User: The target is a bacterial DUF2283 domain-containing protein: MKVVKMFYDQEGDILEVRFAAGKEGKRTGIGLNEDVTLFCDCDYSEIQGLTILAYSKLVALPPQSLSELEEAPCEVKEKVRKLLQGERLQPFLSLENDGLRLHDVRVTQLASA

The starting antibody Fv, numbered sequentially along each chain, is: VH: QVQLKESGPGLVAPSQSLSITCTVSGFSLTDHSVNWVRQPPGKGLEWLGMIRGDGDIFYNSALKSRLSISKDNSKSQVFLKMNSLHTDDTARYYCARTYQNAMAYWGQGTTLTVSS VL: DIQMTQSPASLSASVGETVTITCRASGNIRRLLAWYQQKQGKSPQLLVYYFTTLADGVPSRFSGSGSGTQYSLKINSLQPEDFGSYYCQHYRRSQWTFGGGTKLEIK

In silico complex, binder last:
């Protein structure tokens, strides 16, 4: 796990996470739903960041839908689903029965690797 | 295929109320947000509000006292109501669906003229 | 609420030139920003979302940048189809707010 920066904007209720990037170049945003956005390289091979809106609300709810990812091209959808199974995102979210469970990192110690 | 279409009265007198309907197809209103935006002739875009898939509603704070947004998920319709119309409310009114936290799909808009 | 001031309000440029449009927010918008293009008589179209990501079909001559309170849209090597109006928009705190717009005209 190589988190470079984690920031919780309390006024905006926004969690922002930045990971160490192994690939250079422009990063691409891809929303999973209206509140959860991943950032990765243009080939969707490496997670580089994560933004969660309405964070305190979402961590208290049942798993959320992937409504925006479902509208992505099939190739992109498959690559992003593979990224979601990777270790970088595991402290923050997980897939459960076609839904996205968000974890509350504000109440647990995030590993400071 | 995502489509949105606005329909409204066209012409309304001052002090009356406006009701505009956005009819959508190609997506479920329970999964996506729909925004209302207006544009007075020759002027810029003004966001009016949005209704989210879960039913939460957000309004432009400057107009909130006059606006009401609602929807009927089963009819695929989103409604905009505005009270106490002024001639300054003359504009083209758009509905737009959110994708990637931006208004990616727009209707063609409908013109409202507020005139005596 | 966080207001957006867009500059310039209008701009004349020739085909082939590079132009930059700037939006300044009255408070930090945390890169929660999009750009739209509106050609005369048409509905707006999304150009850029997540402050730097190009929407599908948008040419690579468009680029977004910025942080904090200042954001820019750059258009390299203007083409005839690029003339029209441009709007920035932030969505921090669920208050979706447009800038005042920039009208880009052919010189």
């Amino acid at each position: 796990m190589k988190v470079v920066k984690m920031f919780y904007d309390q006024e905006g209720d926004i969690l922002e996470v930045r990971f160490a990037a192994g690939k250079e170049g422009k990063r691409t945003g891809i929303g999973l739903n209206e509140d959860v956005t991943l950032f990765c390289d243009c080939d969707y091979s490496e997670i580089q960041g994560l933004t969660i809106l309405a964070y305190s609300k979402l961590v208290a709810l049942p798993p959320q839908s992937l409504s925006e990812l479902e509208e992505a091209p099939c190739e992109v959808k498959e690559k992003v689903r593979k990224l979601l199974q990777g270790e970088r995102l595991q402290p923050f979210l997980s897939l459960e029965n076609d839904g996205l469970r968000l974890h509350d990192v504000r109440v647990t110690q995030l590993a400071s690797a | 295929q995502v489509q949105l279409k606005e329909s409204g009265p066209g012409l309304v007198a001052p002090s009356q109320s406006l009701s505009i309907t956005c009819t959508v197809s190609g997506f479920s209103l329970t999964d996506h947000s729909v925004n209302w935006v207006r544009q007075p002739p020759g002027k810029g875009l003004e966001w009016l509000g949005m209704i989210r898939g879960d039913g939460d509603i957000f309004y432009n704070s400057a107009l909130k006292s006059r606006l009401s947004i609602s929807k009927d998920n089963s009819k695929s319709q989103v409604f905009l109501k505005m009270n106490s119309l002024h001639t300054d409310d003359t504009a083209r009114y758009y509905c737009a669906r959110t994708y990637q936290n931006a208004m990616a799909y727009w209707g063609q808009g409908t013109t409202l003229t507020v005139s005596s | 609420d966080i207001q957006m001031t867009q500059s310039p309000a209008s701009l004349s440029a020739s085909v082939g030139e590079t132009v930059t449009i700037t939006c300044r927010a009255s408070g930090n918008i945390r890169r929660l920003l999009a750009w739209y293009q509106q050609k005369q008589g048409k509905s707006p179209q999304l150009l850029v979302y997540y402050f730097t990501t190009l929407a599908d079909g948008v040419p690579s001559r468009f680029s977004g940048s910025g942080s904090g309170t200042q954001y820019s849209l750059k258009i390299n090597s203007l083409q005839p189809e690029d003339f029209g109006s441009y709007y920035c928009q932030h969505y921090r705190r669920s208050q979706w707010t447009f800038g005042g717009g920039t009208k880009l005209e052919i010189k």

Model: All structures here are computer models, and the binding outcomes are predictions drawn from them rather than measurements.

User: What does heavy-chain Y99Q/Q100R do?

Model: It is predicted to strengthen binding, and becomes the reference. In CDR-H3, arginine 100 lies along target G29, I30, G31 and T37, hydrogen-bonding to the backbone of G29 instead of G31. Glutamine 99 gives up most of tyrosine's contact with target E68 and E71. Arginine's longer reach may explain the gain, but neither mutation is isolated.

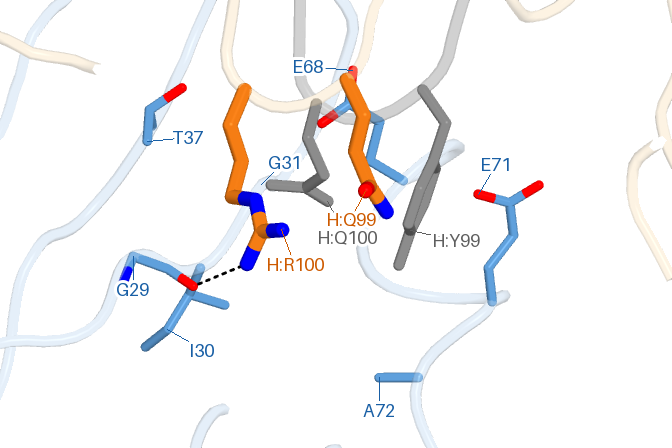
Heavy-chain Y99Q/Q100R near target G29, I30, G31, T37, E68 and E71, with old side chains gray, new ones orange and target residues blue. Dashes in these pictures mark polar contacts in a single prediction; some don't hold up in repeat predictions, and the text doesn't count them.

User: What about heavy-chain F27W/G53N with light-chain R92D?

Model: This mutant is predicted to bind far worse. Light-chain position 92 loses its salt bridges to target D9 and E11, which would tend to repel aspartate. Heavy-chain position 53 loses its backbone hydrogen bond to target E34, while tryptophan 27, like phenylalanine, only grazes target E71.

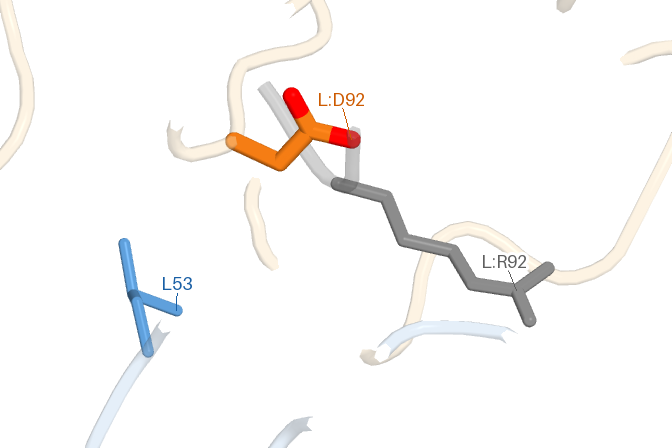
Light-chain R92D with target L53, the old binder laid onto the new pose.

User: And heavy-chain R100S with light-chain R31Y/T52I?

Model: It is markedly inferior by the score. Serine still hydrogen-bonds to the target but cannot cover the G29–G31 strand and T37 as arginine does, a likely cost. Light-chain Y31 removes a positive charge near target R18 yet makes little contact, and light-chain I52 makes no steady contact.

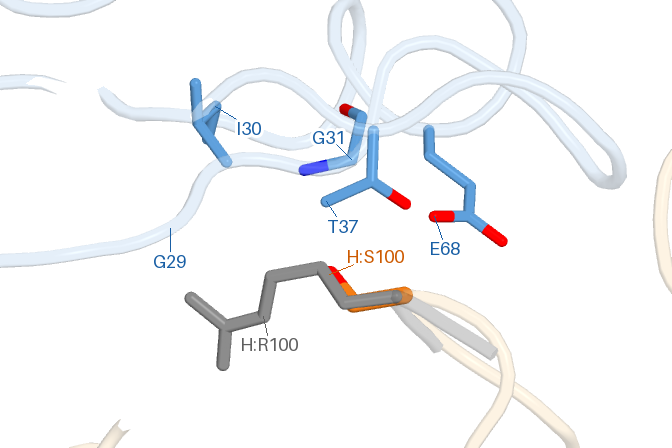
Heavy-chain R100S beside target G29, I30, G31, T37 and E68.

User: How does heavy-chain R97A/T98A with light-chain R93F fare?

Model: It is predicted to be very harmful. Heavy-chain A97 cannot keep the salt bridge to target E71, and nearby CDR-H1 loses contacts with target S67. Heavy-chain position 98 stays marginal. Light-chain F93 adds contact with target E11, apparently too little to compensate.

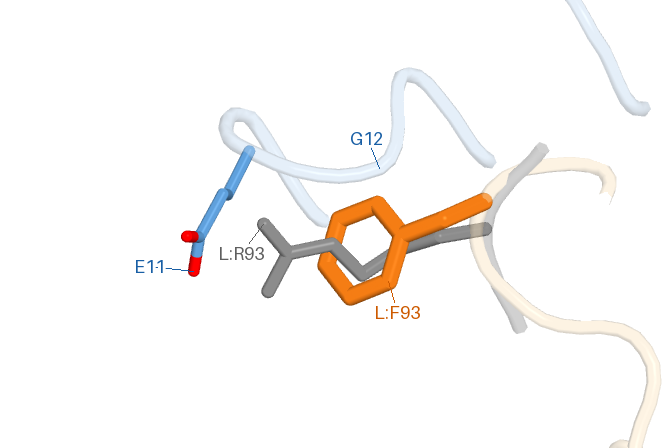
Light-chain R93F beside target E11 and G12.

User: What happens with heavy-chain R52Y and light-chain Y50H/R92Y?

Model: Predicted binding is far weaker. The complex cannot be modelled reliably, so the new contacts are unknown. In the reference, heavy-chain R52 pairs with target D35, light-chain Y50 touches target E16, F39 and T51, and light-chain R92 pairs with target D9 and E11. Changing them together may disturb too much at once.

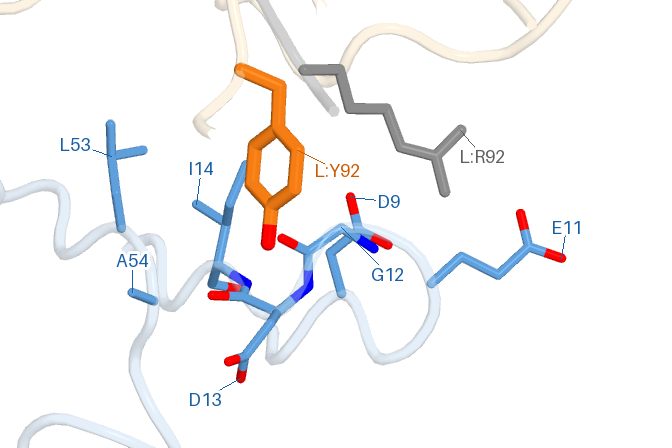
Light-chain R92Y near target D9, E11, G12 and I14, the mutant laid onto the reference pose.

User: What about light-chain R30I/R31G?

Model: The pair is predicted to weaken binding. In CDR-L1, isoleucine rests against target F7, D9 and E16 but forfeits arginine's salt bridge to E16. Glycine removes the like charge near target R18, though it makes no steady contact and may loosen the loop.

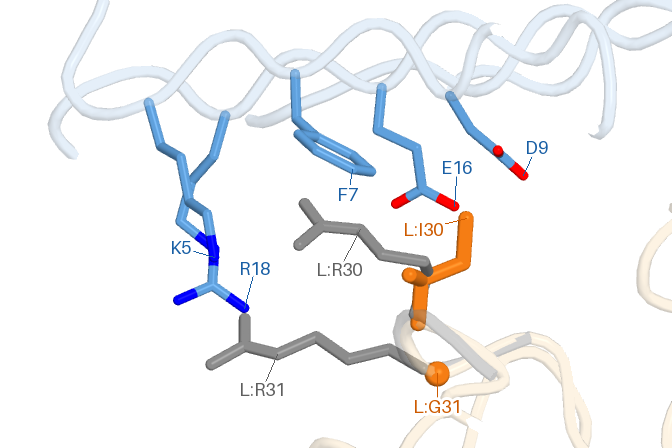
Light-chain R30I/R31G near target F7, D9, E16 and R18.

User: And heavy-chain F27R/R100M?

Model: It is predicted to bind worse, even though arginine 27 gains a salt bridge to target E71. Methionine keeps contact with target I30 and T37 but loses G29 and G31. Either mutation could be responsible.

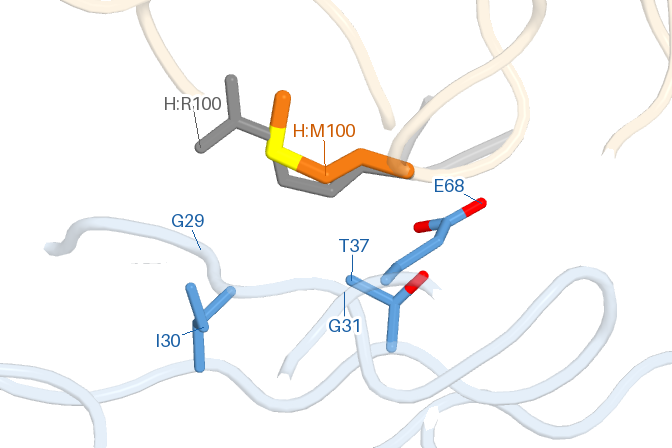
Heavy-chain R100M beside target G29, I30, G31, T37 and E68.

User: What does heavy-chain D31G do alone?

Model: It is predicted to be helpful, and joins the reference. This CDR-H1 position keeps its backbone hydrogen bond to target S67 while otherwise losing contact, so contacts do not explain the gain. Removing a negative charge near target E34 and E71 may help, as may glycine's backbone freedom.

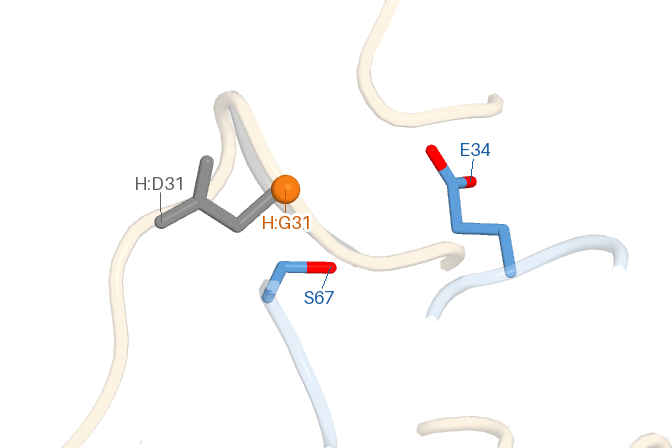
Heavy-chain D31G near target E34 and S67.

User: How about light-chain R30I/T52D/R92Y?

Model: This mutant is superior by the score and becomes the reference. Isoleucine trades the salt bridge to target E16 for contact with F7, D9, I14 and E16. Aspartate turns a hydrogen bond with target R27 into a salt bridge. Tyrosine replaces the salt bridges to target D9 and E11 by lying across that loop, hydrogen-bonding to D9 and the G12 backbone. Both R30I and R92Y appeared in poorer mutants, so accompanying mutations seem to matter.

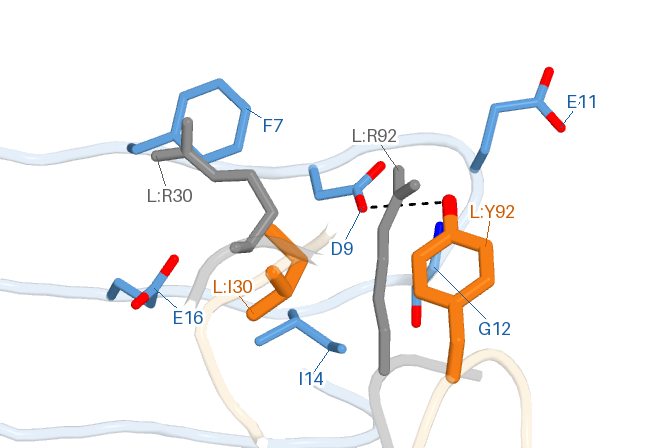
Light-chain R30I/R92Y near target F7, D9, E11, G12, I14 and E16.

User: What about heavy-chain S33A/N101T with light-chain R93L?

Model: It is predicted to be harmless, with no gain, so the reference stays. Heavy-chain A33 loses the hydrogen bonds to target E34, but heavy-chain R52 picks up a salt bridge there. Heavy-chain T101 only brushes target L53. Light-chain L93 still covers target E11 and G12, without arginine's hydrogen bond.

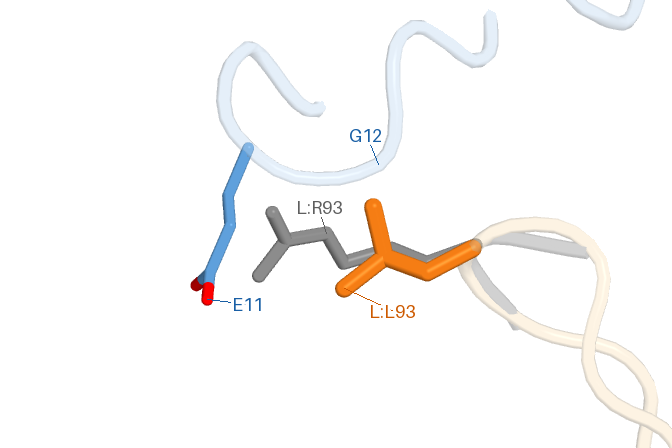
Light-chain R93L beside target E11 and G12.

User: And heavy-chain D56T/R100M?

Model: Predicted binding is about the same, and neither mutation is kept. Threonine drops the salt bridge to target K57, which thus looks dispensable. Methionine covers target G29, I30 and T37 without arginine's hydrogen bond to G29, suggesting that length matters more than charge here.

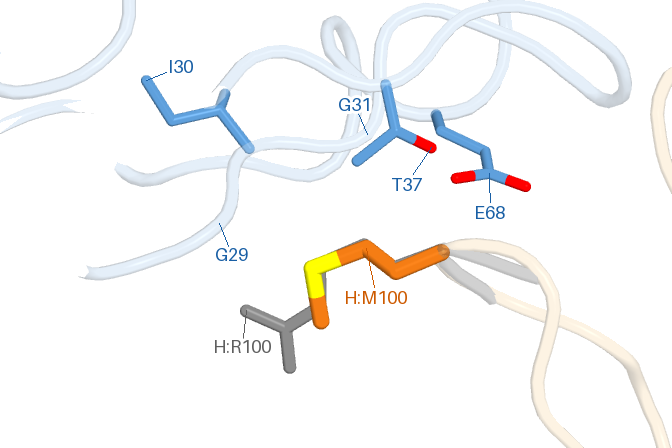
Heavy-chain R100M near target G29, I30, G31, T37 and E68.

User: What does heavy-chain G31I/R52S with light-chain L32F do?

Model: It is predicted to be harmful. Light-chain F32 extends its contact from target I14 to T51 and L53. However, heavy-chain I31 loses the backbone hydrogen bond to target S67, and heavy-chain S52 gives up both contact with target E34 and the salt bridge to D35. Those losses probably outweigh the added contact.

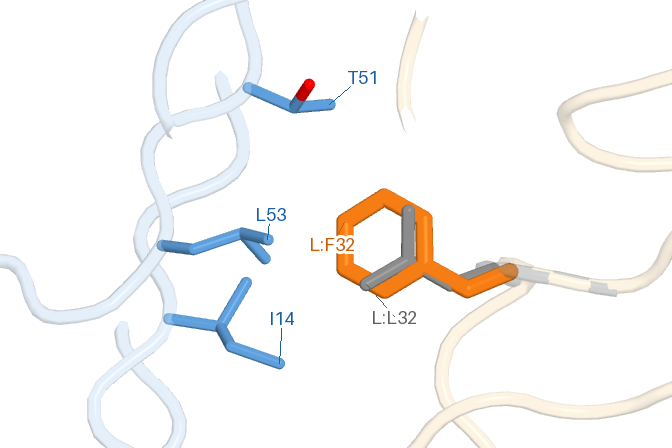
Light-chain L32F beside target I14, T51 and L53.

User: How does heavy-chain D54P with light-chain T53I compare?

Model: It is level by the score and is not carried forward. Heavy-chain position 54 hardly meets the target either way. Light-chain I53 spreads from target T28 onto R27 and F39, perhaps offset by lost light-chain contacts with target I14 and E16.

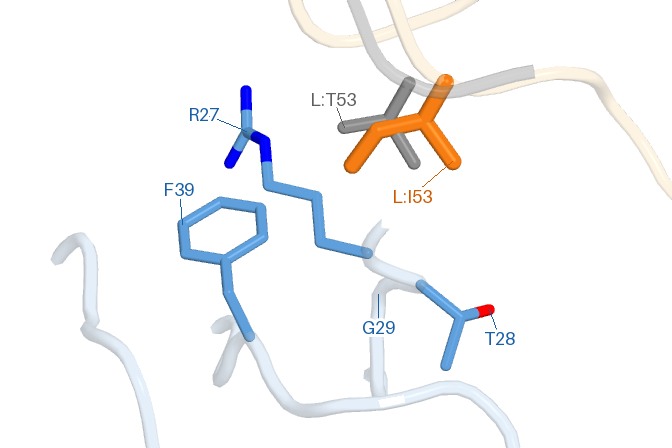
Light-chain T53I near target R27, T28, G29 and F39.

User: What about heavy-chain H32N with light-chain Y49T?

Model: This pair is predicted to weaken binding greatly. Asparagine loses histidine's close fit against target S67 and E68. Threonine, at a framework position, cannot reach target G29, which tyrosine touches and hydrogen-bonds to. Heavy-chain R100 also loses target I30 and T37, so the rings may help seat CDR-H3.

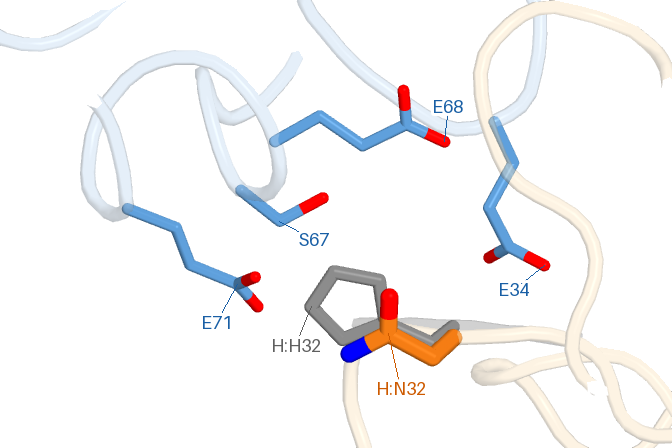
Heavy-chain H32N near target E34, S67, E68 and E71.

User: And heavy-chain S33A by itself?

Model: It is predicted to be neutral, leaving the reference unchanged. The hydrogen bonds to target E34 disappear, and heavy-chain R52 again forms a salt bridge with that glutamate, plausibly compensating.

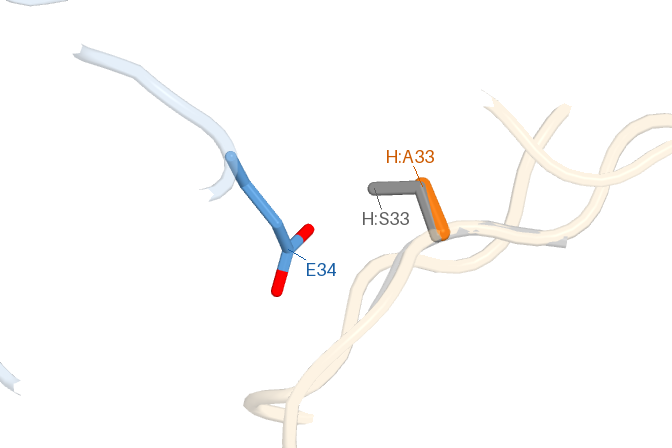
Heavy-chain S33A beside target E34.

User: What happens with heavy-chain G31I and light-chain I30M?

Model: The mutant is inferior by the score. Heavy-chain I31 again lacks the backbone hydrogen bond to target S67. Light-chain M30 keeps target D9 and I14 but loses F7 and E16, so branched isoleucine may fit that patch better.

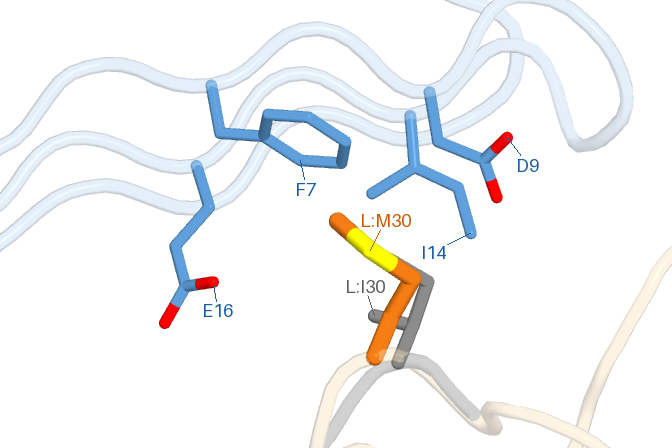
Light-chain I30M near target F7, D9, I14 and E16.

User: How about heavy-chain F27K/G31S/R100G?

Model: It is predicted to bind much worse. Lysine and serine both gain hydrogen bonds to target E71, though serine loses the backbone bond to target S67. Glycine 100 keeps only its backbone bond to target E68, vacating G29–G31 and T37. That is the likeliest cost, echoing the mutant with serine there.

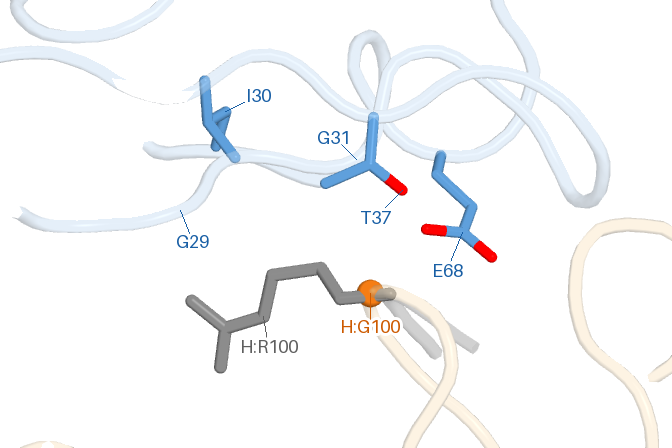
Heavy-chain R100G beside target G29, I30, G31, T37 and E68.

User: And heavy-chain Q99N?

Model: It is predicted to make no real difference, so glutamine stays. The shorter amide hydrogen-bonds to target E68 instead of resting against it, apparently an even trade.

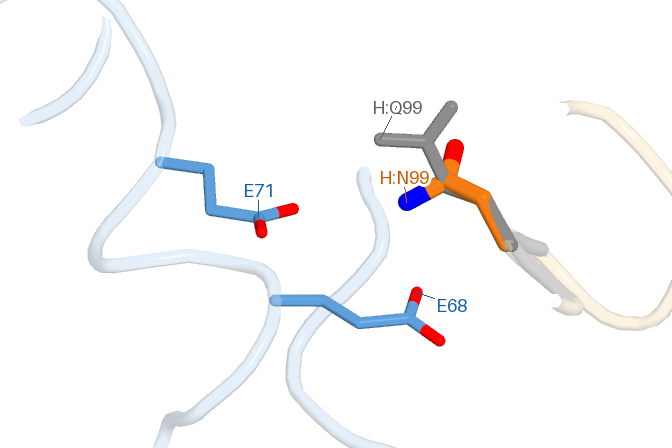
Heavy-chain Q99N near target E68 and E71.

User: Which design is best overall, and what does this target want?

Model: The best carries heavy-chain D31G/Y99Q/Q100R and light-chain R30I/T52D/R92Y. It is predicted to bind far better than the start, with a confidently modelled interface.

Its sequence is: VH: QVQLKESGPGLVAPSQSLSITCTVSGFSLTGHSVNWVRQPPGKGLEWLGMIRGDGDIFYNSALKSRLSISKDNSKSQVFLKMNSLHTDDTARYYCARTQRNAMAYWGQGTTLTVSS VL: DIQMTQSPASLSASVGETVTITCRASGNIIRLLAWYQQKQGKSPQLLVYYFDTLADGVPSRFSGSGSGTQYSLKINSLQPEDFGSYYCQHYYRSQWTFGGGTKLEIK

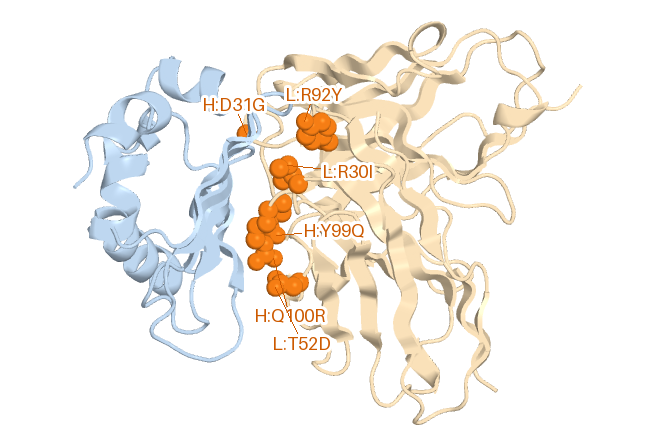
The whole final complex, target pale blue and binder pale orange, with side chains that differ from the start as orange spheres.

Most mutations came in groups, so preferences at single positions are largely inferred. The predictions favor a long side chain, arginine or possibly methionine, at heavy-chain 100 along target G29–G31 and T37, with light-chain Y49 also meeting G29. They favor heavy-chain R52 and R97 opposite target D35 and E71, and heavy-chain G31 and H32 against target S67 and E68.

On the light chain, they favor a combination of branched, hydrophobic I30 on target F7 and I14, acidic D52 opposite target R27, and aromatic, hydrogen-bonding Y92 across target D9–G12, with Y50 retained against target E16, F39 and T51. Heavy-chain 33, 54, 56, 99 and 101 and light-chain 53 and 93 appear tolerant of some change, without predicted gain.

The predictions argue against small residues at heavy-chain 100, aspartate or isoleucine at heavy-chain 31, aspartate at light-chain 92, and removing the heavy-chain arginines at 52 and 97 or the rings of heavy-chain H32 and light-chain Y49.